Designing an antibody against a bacterial PqqD family protein

This site on a bacterial PqqD family protein mixes oily side chains with lysines, arginines and acidic residues. A binder has to cover the nonpolar surface without leaving charges cut off from both water and a partner. Here the binder is an antibody Fv, made of heavy and light variable domains. All structures and binding outcomes below are computed predictions, untested by experiment.

Target sequence: MSSRPKTPLNRYDALACVPVKSVAVEEHAAEDGTLVLSYPFGYRPMFQKIRRLVGRNPSSGFTRKVELDLLGVGVWHLIDGKTNVRTIIQRFARAHALDLKEAEVSVTLFLRSLGKKGLIGMR

Starting antibody: VH: QVQLVQSGAEVKKPGASVKVSCKASGYTFTIDDMNWVRQAPGQGLEWMGEISIMVGMKYYDEKFQGRVTMTRDTSISTAYMELSRLRSDDTAVYYCARTNVLETDSLAYWGQGTTVTVSS VL: DIQMTQSPSFLSASVGDRVTITCRASQSIGGELAWYQQKPEKAPKRLIYKASTLQSGVPSRFSGSGSGTEFTLTISSLQPEDFATYYCQQDYDSPYTFGQGTKLEIK

Modelled complex:
């Protein structure tokens, strides 16, 4: 097995963290139960200021959209600001009859992606 | 050995849709994101979007929002990219590519590419 | 979106030459940068990730350096098989944008 050369995050500390949804996120549910999350980019105030000083055609800031299918909606709804990652993994695995290891990888990758995009934070 | 094998070349008319497949082997399909990248003739690489294989989370570049759909079927280890309302400037080679496990969002393994030609 | 600008766009060099290609990000991306090599009619191949980590199987004449906004790819002694187009890509924040490419041609 080729080695993984980088230092991993402290997995046990990460599992004890509590994800919290960003207040800037707007949820837009579709008829089929899928969800679109809309949220602003972080450079809006600086770009707005610069555009007013130099341009005549100011554009509104950028928004990002992330689409969640029913499995992603399931994890998203478990993020309540009170439940730690370990418990979220356990609930997700049970709800979808998944192996616990498989659920851990999937939920962890999902939460990492949400965090990288600024949709959640950790407490 | 990781392998990504894409569906064959497509010729389409403007206004049609195309669905490109990407079959994965040599790794656990569900543990990484799949990305789609295109390259118009003589042009550079253009990132289109990503899909989390296990949970189906999707993020598309704004340029393609509303026209692209990325899906997967885990039972056959296959990812799909569908582009609708095709225009002549959608003529390109379309690549699927995957990340490394838990290390980086850069693209470790690439499919061979699928040429899509959009012409009248 | 984070814009990636490569220089030069075209580079002509001889076998045995030392070649440096630079990539500039419009904002700090830390070390979240990859380099790819693409030959005509072929898929890109990742050479470097995390700015300086060499992909397994890539010859040691390839190296990467930099952090923040400025990055370089160096080929210490060009070989005939190194004539290709090279791309940088940031993987700090989606969309994961590419540089416009550097075509490396034989002199």
């Amino acid at each position: 097995m080729s080695s993984r050369p980088k230092t991993p995050l402290n997995r046990y500390d990460a599992l004890a963290c509590v994800p919290v949804k960003s207040v800037a996120v707007e949820e837009h549910a579709a008829e089929d139960g899928t969800l679109v999350l809309s949220y602003p980019f972080g450079y809006r105030p600086m770009f707005q200021k610069i555009r007013r000083l130099v341009g005549r055609n100011p554009s509104s800031g950028f928004t990002r959209k992330v689409e969640l299918d029913l499995l992603g909606v399931g994890v998203w709804h478990l993020i309540d600001g009170k439940t730690n990652v370990r418990t979220i993994i356990q609930r997700f695995a049970r709800a979808h009859a998944l192996d616990l290891k498989e659920a851990e990888v999937s939920v962890t990758l999902f939460l990492r992606s949400l965090g990288k995009k600024g949709l959640i934070g950790m407490r | 050995q990781v392998q990504l094998v894409q569906s064959g070349a497509e010729v389409k008319k403007p206004g049609a849709s195309v669905k490109v497949s990407c079959k994965a082997s040599g790794y656990t399909f569900t543990i990484d994101d799949m990305n789609w990248v295109r390259q118009a003739p003589g042009q550079g690489l253009e990132w289109m979007g990503e899909i989390s294989i296990m949970v189906g989370m999707k993020y598309y570049d704004e340029k393609f929002q509303g026209r692209v759909t990325m899906t997967r079927d885990t039972s056959i280890s296959t990812a799909y990219m569908e582009l609708s309302r095709l225009r002549s400037d959608d003529t390109a080679v379309y690549y699927c590519a995957r990340t490394n496990v838990l290390e980086t969002d850069s693209l470790a393994y690439w499919g061979q590419g699928t040429t899509v030609t959009v012409s009248s | 979106d984070i814009q990636m600008t490569q220089s030069p766009s075209f580079l002509s060099a001889s076998v045995g030459d030392r070649v440096t290609i630079t990539c500039r990000a419009s904002q700090s991306i830390g070390g979240e940068l990859a380099w790819y090599q693409q030959k005509p009619e072929k898929a890109p191949k990742r050479l470097i990730y995390k700015a300086s980590t060499l992909q397994s199987g890539v010859p040691s004449r390839f190296s990467g350096s930099g952090s923040g906004t400025e990055f370089t790819l160096t080929i210490s002694s060009l070989q005939p098989e190194d004539f290709a187009t090279y791309y940088c890509q940031q993987d700090y924040d989606s969309p994961y944008t590419f540089g416009q490419g550097t075509k490396l041609e034989i002199k």

H: and L: mark heavy and light chain residues, and target residues have no prefix. Numbering runs sequentially along each chain. Each candidate is built on the baseline, the best design so far, and compared with it.

1. As a result of leucine in place of H:Ile31, phenylalanine in place of H:Val55 and alanine in place of H:Val101, predicted affinity increases. The valine at H:55 lies against Leu71, Gly72 and Phe110. The ring keeps those neighbours and reaches Val75, Phe92, Ser106 and Val107, while its backbone hydrogen bond moves from Gly72 to Asp69. H:Leu31 adds Glu102 to its Val105 contact, and H:101 has no stable contact either way. Filling a hydrophobic pocket is the likely benefit, though no mutation is tested alone. All three enter the baseline.

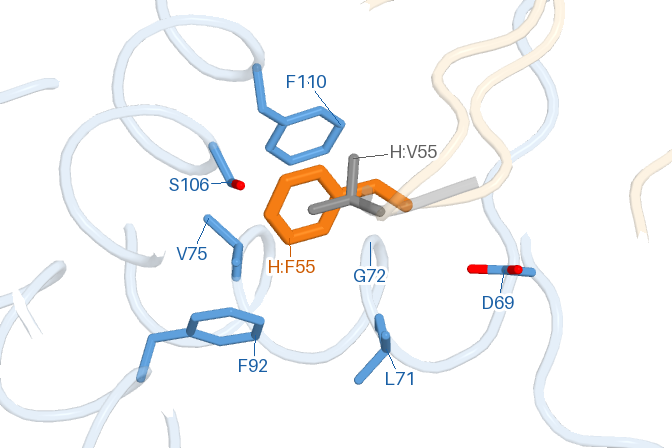
Phenylalanine (new, orange) in place of H:Val55 (old, gray), with target residues including Leu71, Val75, Phe92 and Phe110 in blue. Only one of the repeated predictions is pictured each time, with dashes for its possible hydrogen bonds; the text follows the consensus of the predictions, so the two can differ.

2. For isoleucine in place of H:Asp32, alanine in place of H:Phe55 and serine in place of H:Ala101, the model predicts severely impaired binding. No reliable bound arrangement emerges. H:Asp32 only grazes Leu109 in the baseline and H:Ala101 has no steady partner, so removing the ring is the main suspect. The baseline stays.

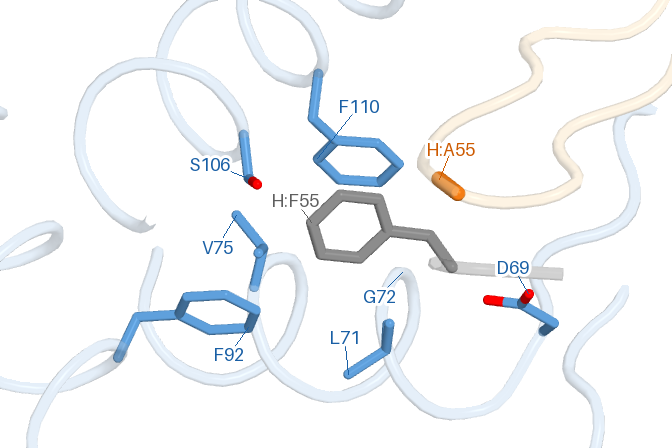
Alanine in place of H:Phe55, with the target's Leu71, Val75, Phe92 and Phe110.

3. When histidine in place of H:Gly56 and glutamate in place of L:Tyr96 are introduced, the modelled complex is about as tight as before. The histidine rests on Asp69 and the glutamate forms a salt bridge with Lys116, but Asp69 loses its bonds to H:Phe55 and H:Arg72. Gains and losses may cancel, and neither mutation is kept.

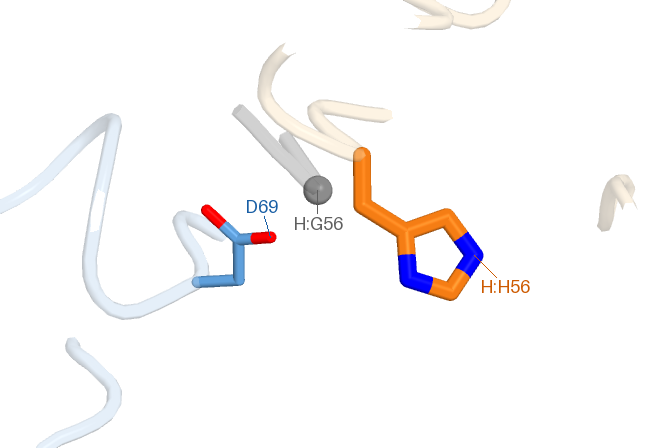
Histidine in place of H:Gly56, with the target's Asp69.

4. As a result of phenylalanine in place of H:Met54 and serine in place of L:Asp93, computed affinity rises. The methionine contacts Ser106, whereas the ring also meets Leu71 and Phe92, plausibly burying more oily surface. L:93 gives up its salt bridge with Arg64, but L:Asp1 takes it over, and L:Ser94 gains a backbone hydrogen bond with Lys116. Either mutation could be responsible, and both join the baseline.

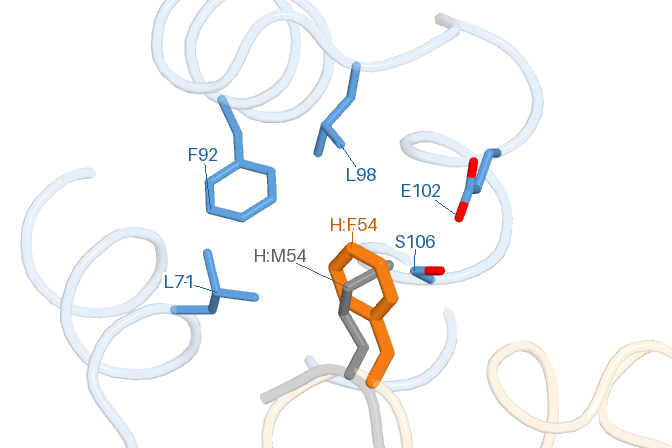
Phenylalanine in place of H:Met54, with the target's Leu71, Phe92 and Ser106.

5. For tyrosine in place of H:Asp32, histidine in place of H:Met57 and arginine in place of H:Asp105, the model gives much poorer binding and cannot place the antibody with confidence. In the baseline, H:Met57 covers Val66, Leu68, Phe110 and Leu114, while H:Asp105 pairs with Arg112 and Lys116. A polar ring on oily surface and a positive charge facing other positives could each do harm. The mutations are dropped.

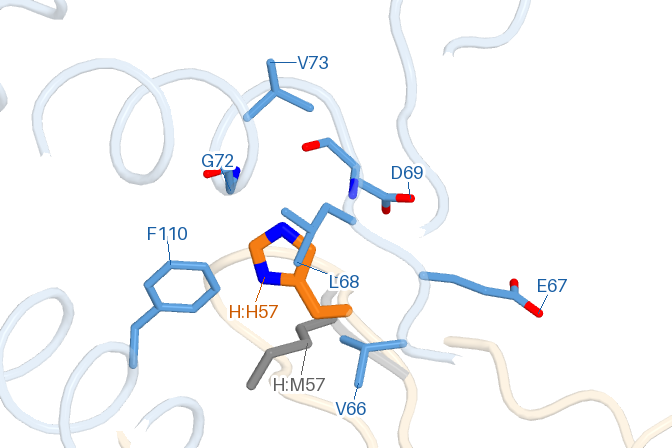
Histidine in place of H:Met57, overlaid on the baseline's pose, with the target's Val66, Leu68 and Phe110.

6. When tryptophan in place of H:Phe54 and isoleucine in place of H:Phe55 are introduced, the predicted complex is far weaker. Tryptophan reaches Leu98 and hydrogen bonds to Glu102, but leaves Leu71. Isoleucine still touches Leu71 and Phe110 but loses Val75, Phe92, Ser106 and Val107. Extra bulk next door apparently cannot make up for an underfilled pocket. The baseline stands.

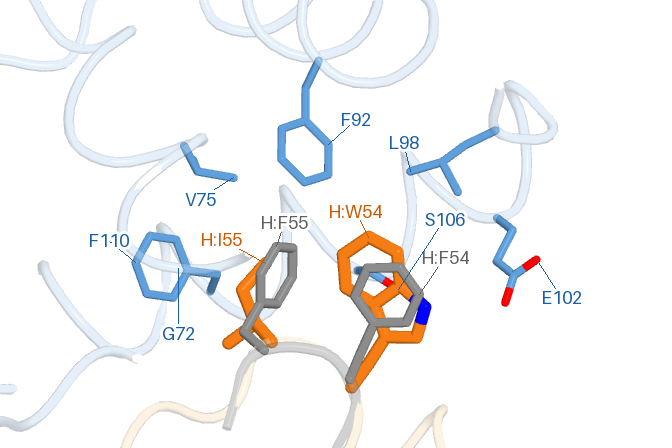
Tryptophan in place of H:Phe54 and isoleucine in place of H:Phe55, with the target's Phe92, Leu98, Glu102 and Phe110.

7. With valine in place of H:Thr30 and tryptophan in place of L:Tyr92, predicted affinity holds. Both positions only brush the target before and after, near Glu102 and Lys116 respectively, which may explain the indifference. Neither mutation is retained.

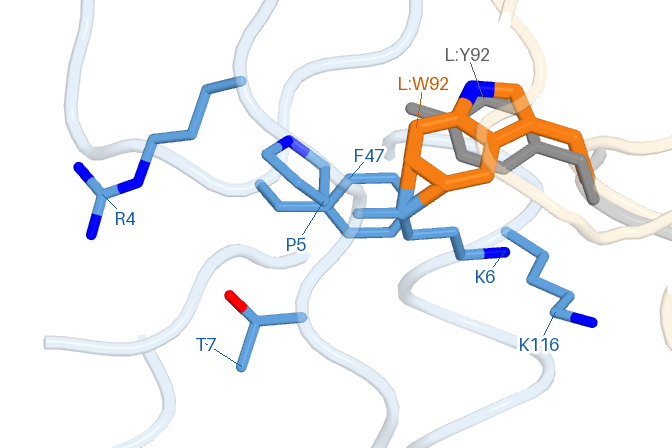
Tryptophan in place of L:Tyr92, with the target's Lys6, Phe47 and Lys116.

8. For tryptophan in place of L:Gln27 and aspartate in place of L:Ser94, the model shows essentially unaltered binding. Where glutamine skims Arg44, tryptophan settles against Phe47, Ile50 and Arg56. The aspartate adds salt bridges to Arg64 and Lys117. However, H:Asp105 loses its bridge to Arg112 and H:Tyr59 comes off Lys117, perhaps offsetting the gains. The baseline is unchanged.

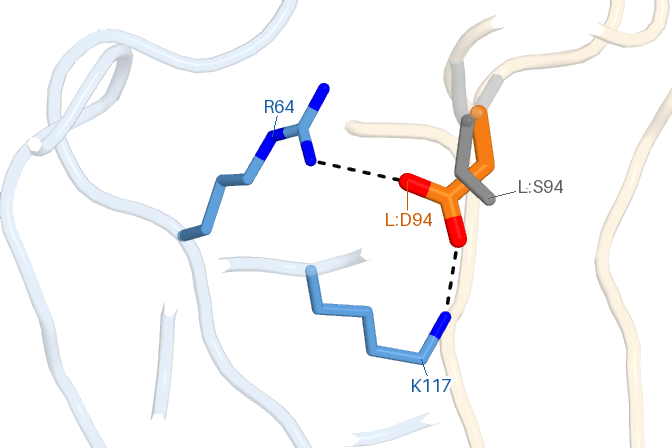
Aspartate in place of L:Ser94, with the earlier binder overlaid on the new pose beside the target's Arg64 and Lys117.

9. When glutamate in place of H:Phe54, alanine in place of H:Phe55 and leucine in place of H:Gly56 are introduced, the complex is predicted to be much weaker. There is no trustworthy structure to inspect. Removing both rings from Leu71 and Phe92 while bringing in a charge probably undoes the hydrophobic fit, and replacing glycine may also strain the loop. None is kept.

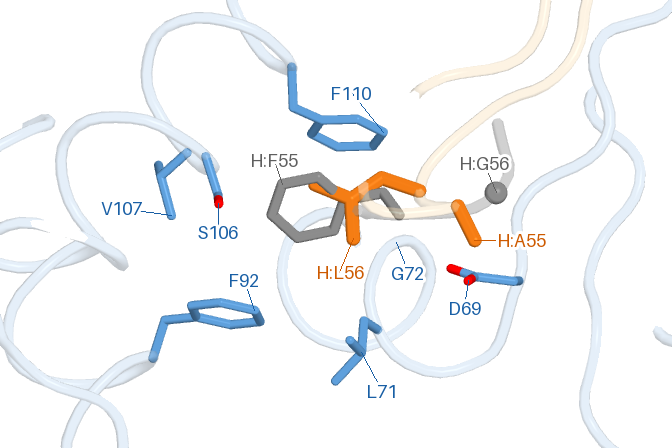
Alanine in place of H:Phe55 and leucine in place of H:Gly56, with the target's Asp69, Leu71, Phe92 and Phe110.

10. With tyrosine in place of L:Asp91, aspartate in place of L:Tyr92 and asparagine in place of L:Ser94, computed affinity stays about level. L:91 bonds to Lys116 through its backbone with either side chain, and L:92 remains peripheral. Asparagine trades the serine's backbone bonds with Arg64 and Lys116 for a hydrogen bond to Lys117, seemingly an even exchange. The baseline stays.

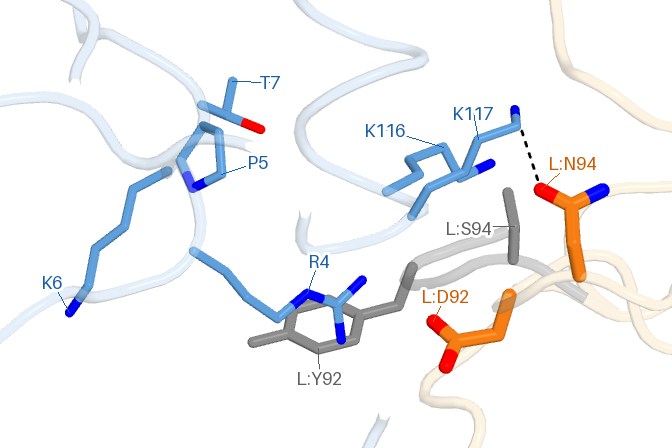
Aspartate in place of L:Tyr92 and asparagine in place of L:Ser94, with the target's Lys6, Lys116 and Lys117.

11. For serine in place of H:Phe29 and tyrosine in place of L:Asp91, the model predicts improved binding. H:29 has no lasting target contact in either form, and L:91 keeps its backbone bond to Lys116. Elsewhere, H:Leu31 gains Ser106 and Leu109 and H:Met57 gains Lys117, while H:Phe54 loses Phe92 and H:Phe55 loses Val107. The serine may let its loop resettle, but the contacts do not clearly explain the result. Both mutations enter the baseline.

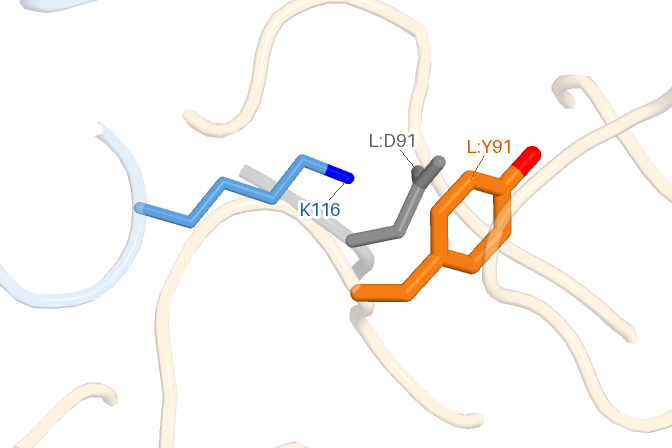
Tyrosine in place of L:Asp91, with the target's Lys116.

12. When tyrosine in place of L:Glu32 and threonine in place of L:Ser94 are introduced, the modelled complex is far weaker. The glutamate's salt bridge with Lys116 disappears, and tyrosine finds no steady partner. L:94 also loses its backbone bond with Lys116, bonding to Arg64 instead. A looser hold on this lysine is the likely cost. Both mutations are discarded.

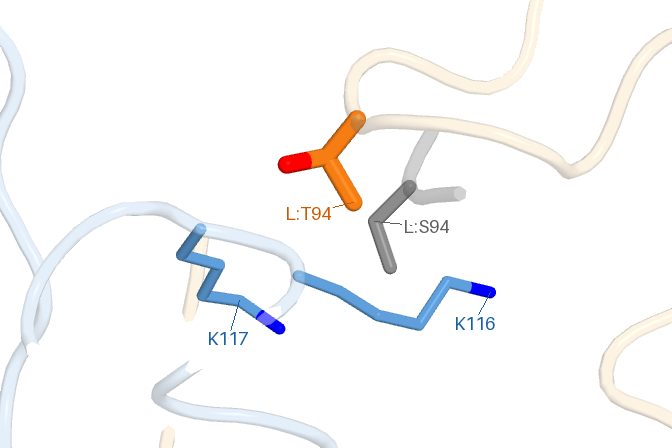
Threonine in place of L:Ser94, with the target's Lys116 and Lys117.

13. As a result of leucine in place of H:Met57 and tyrosine in place of L:Glu32, predicted affinity decreases. Leucine preserves the methionine's contacts with Val66, Leu68, Phe110 and Lys117, whereas tyrosine again forfeits the Lys116 salt bridge. That points to the missing charge, although the tyrosine is never tested alone. The baseline stands.

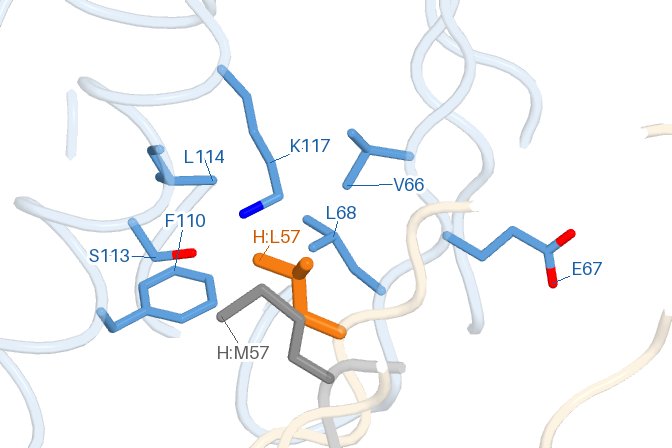
Leucine in place of H:Met57, with the target's Val66, Leu68, Phe110 and Lys117.

14. For tyrosine in place of H:Phe55 and glycine in place of L:Ser28, the model reports much the same binding. Tyrosine fills the same pocket and adds hydrogen bonds to Ser106 and the backbone of Val107. These may only repay the cost of taking its hydroxyl out of water. L:28 has no stable contact before or after. Neither mutation is carried forward.

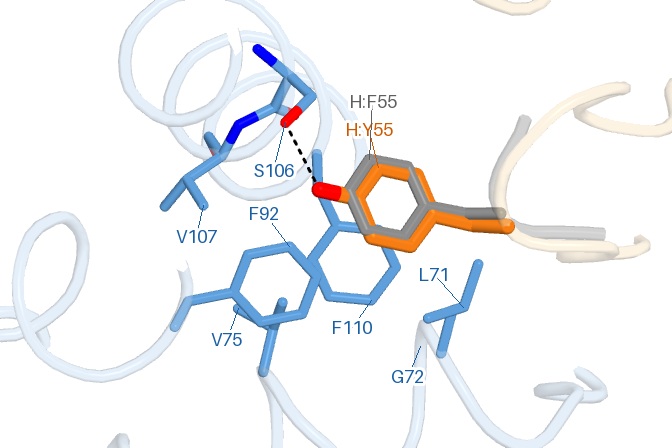
Tyrosine in place of H:Phe55, with the target's Phe92, Ser106, Val107 and Phe110.

15. When methionine in place of H:Phe54 and asparagine in place of L:Gly31 are introduced, the predicted complex is about equally tight. Methionine meets Leu71 and Ser106 just as the ring does, and L:31 still has no steady partner. An aromatic at H:54 thus seems optional in this baseline, a caution against crediting it alone for candidate 4. The baseline is retained.

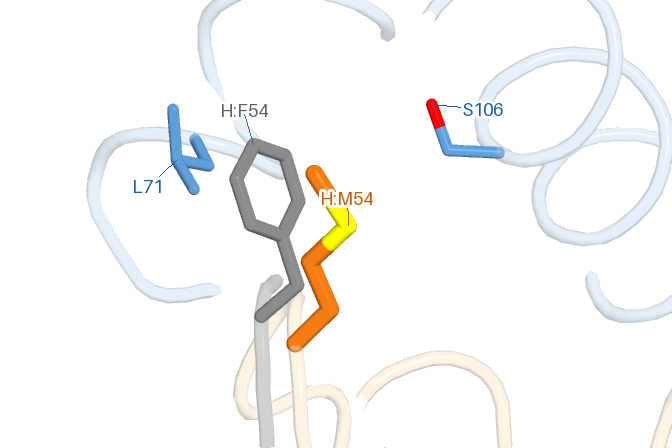
Methionine in place of H:Phe54, with the target's Leu71 and Ser106.

16. As a result of valine in place of H:Phe54, leucine in place of H:Phe55 and tryptophan in place of H:Met57, computed affinity falls sharply. Valine scarcely reaches Leu71 and Ser106, and leucine keeps only Leu71 and Phe110. Tryptophan trades Val66 for Ser113, while L:Ser94 and L:Tyr96 lose their contacts with Lys116. An underfilled pocket is again a plausible cause, perhaps compounded by bulk at H:57. The mutations are dropped.

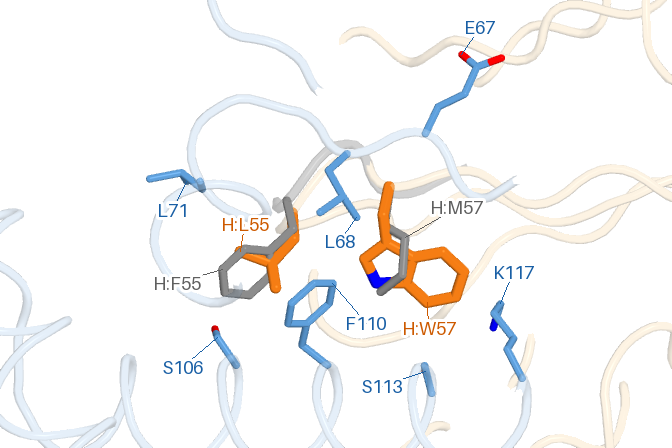
Leucine in place of H:Phe55 and tryptophan in place of H:Met57, with the target's Leu68, Leu71, Phe110 and Ser113.

The best design is candidate 11, which also carries the mutations of candidates 1 and 4. It differs from the start by H:Ser29, H:Leu31, H:Phe54, H:Phe55, H:Ala101, L:Tyr91 and L:Ser93. Its interface is modelled with confidence, and its predicted binding is far better than the starting antibody's.

Final antibody: VH: QVQLVQSGAEVKKPGASVKVSCKASGYTSTLDDMNWVRQAPGQGLEWMGEISIFFGMKYYDEKFQGRVTMTRDTSISTAYMELSRLRSDDTAVYYCARTNALETDSLAYWGQGTTVTVSS VL: DIQMTQSPSFLSASVGDRVTITCRASQSIGGELAWYQQKPEKAPKRLIYKASTLQSGVPSRFSGSGSGTEFTLTISSLQPEDFATYYCQQYYSSPYTFGQGTKLEIK

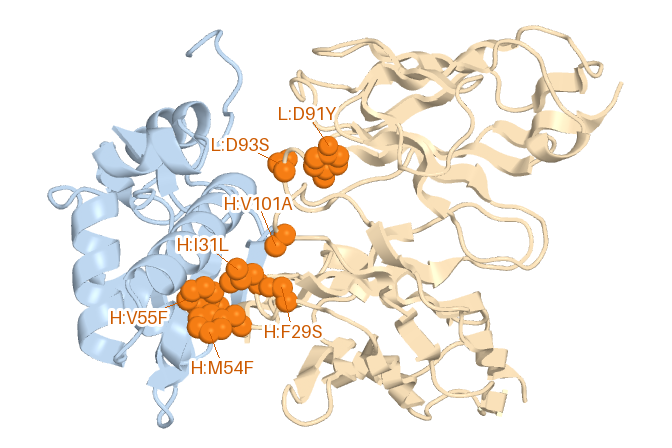
The whole final complex, with the target pale blue, the antibody pale orange and side chains that differ from the start as orange spheres.

The predictions favor a hydrophobic centre built on the heavy chain's second binding loop. H:55 does best with phenylalanine or tyrosine, reaching among Leu71, Val75, Phe92 and Phe110. Beside it, phenylalanine or methionine serves at H:54, and methionine at H:57 covers Val66 and Leu68. H:Leu31 extends the nonpolar contact to Val105 and Leu109.

Around that centre, they favor complementary charges: L:Glu32 for Lys116, H:Asp105 for Arg112 and Lys116, H:Glu50 for Lys117, L:Asp1 for Arg64 and H:Arg72 for Asp69. Backbone hydrogen bonds from H:Lys58 to Glu67, and from L:91 and L:94 to Lys116, add to the fit.

Since the mutations come in groups, the warnings are inferences: avoid smaller aliphatic residues at H:55, charged or strongly polar ones at H:54 and H:57, and removing the acids that face Lys116. Extra contacts at the rim bring no reliable predicted gain, so fill the pocket and pair the charges first.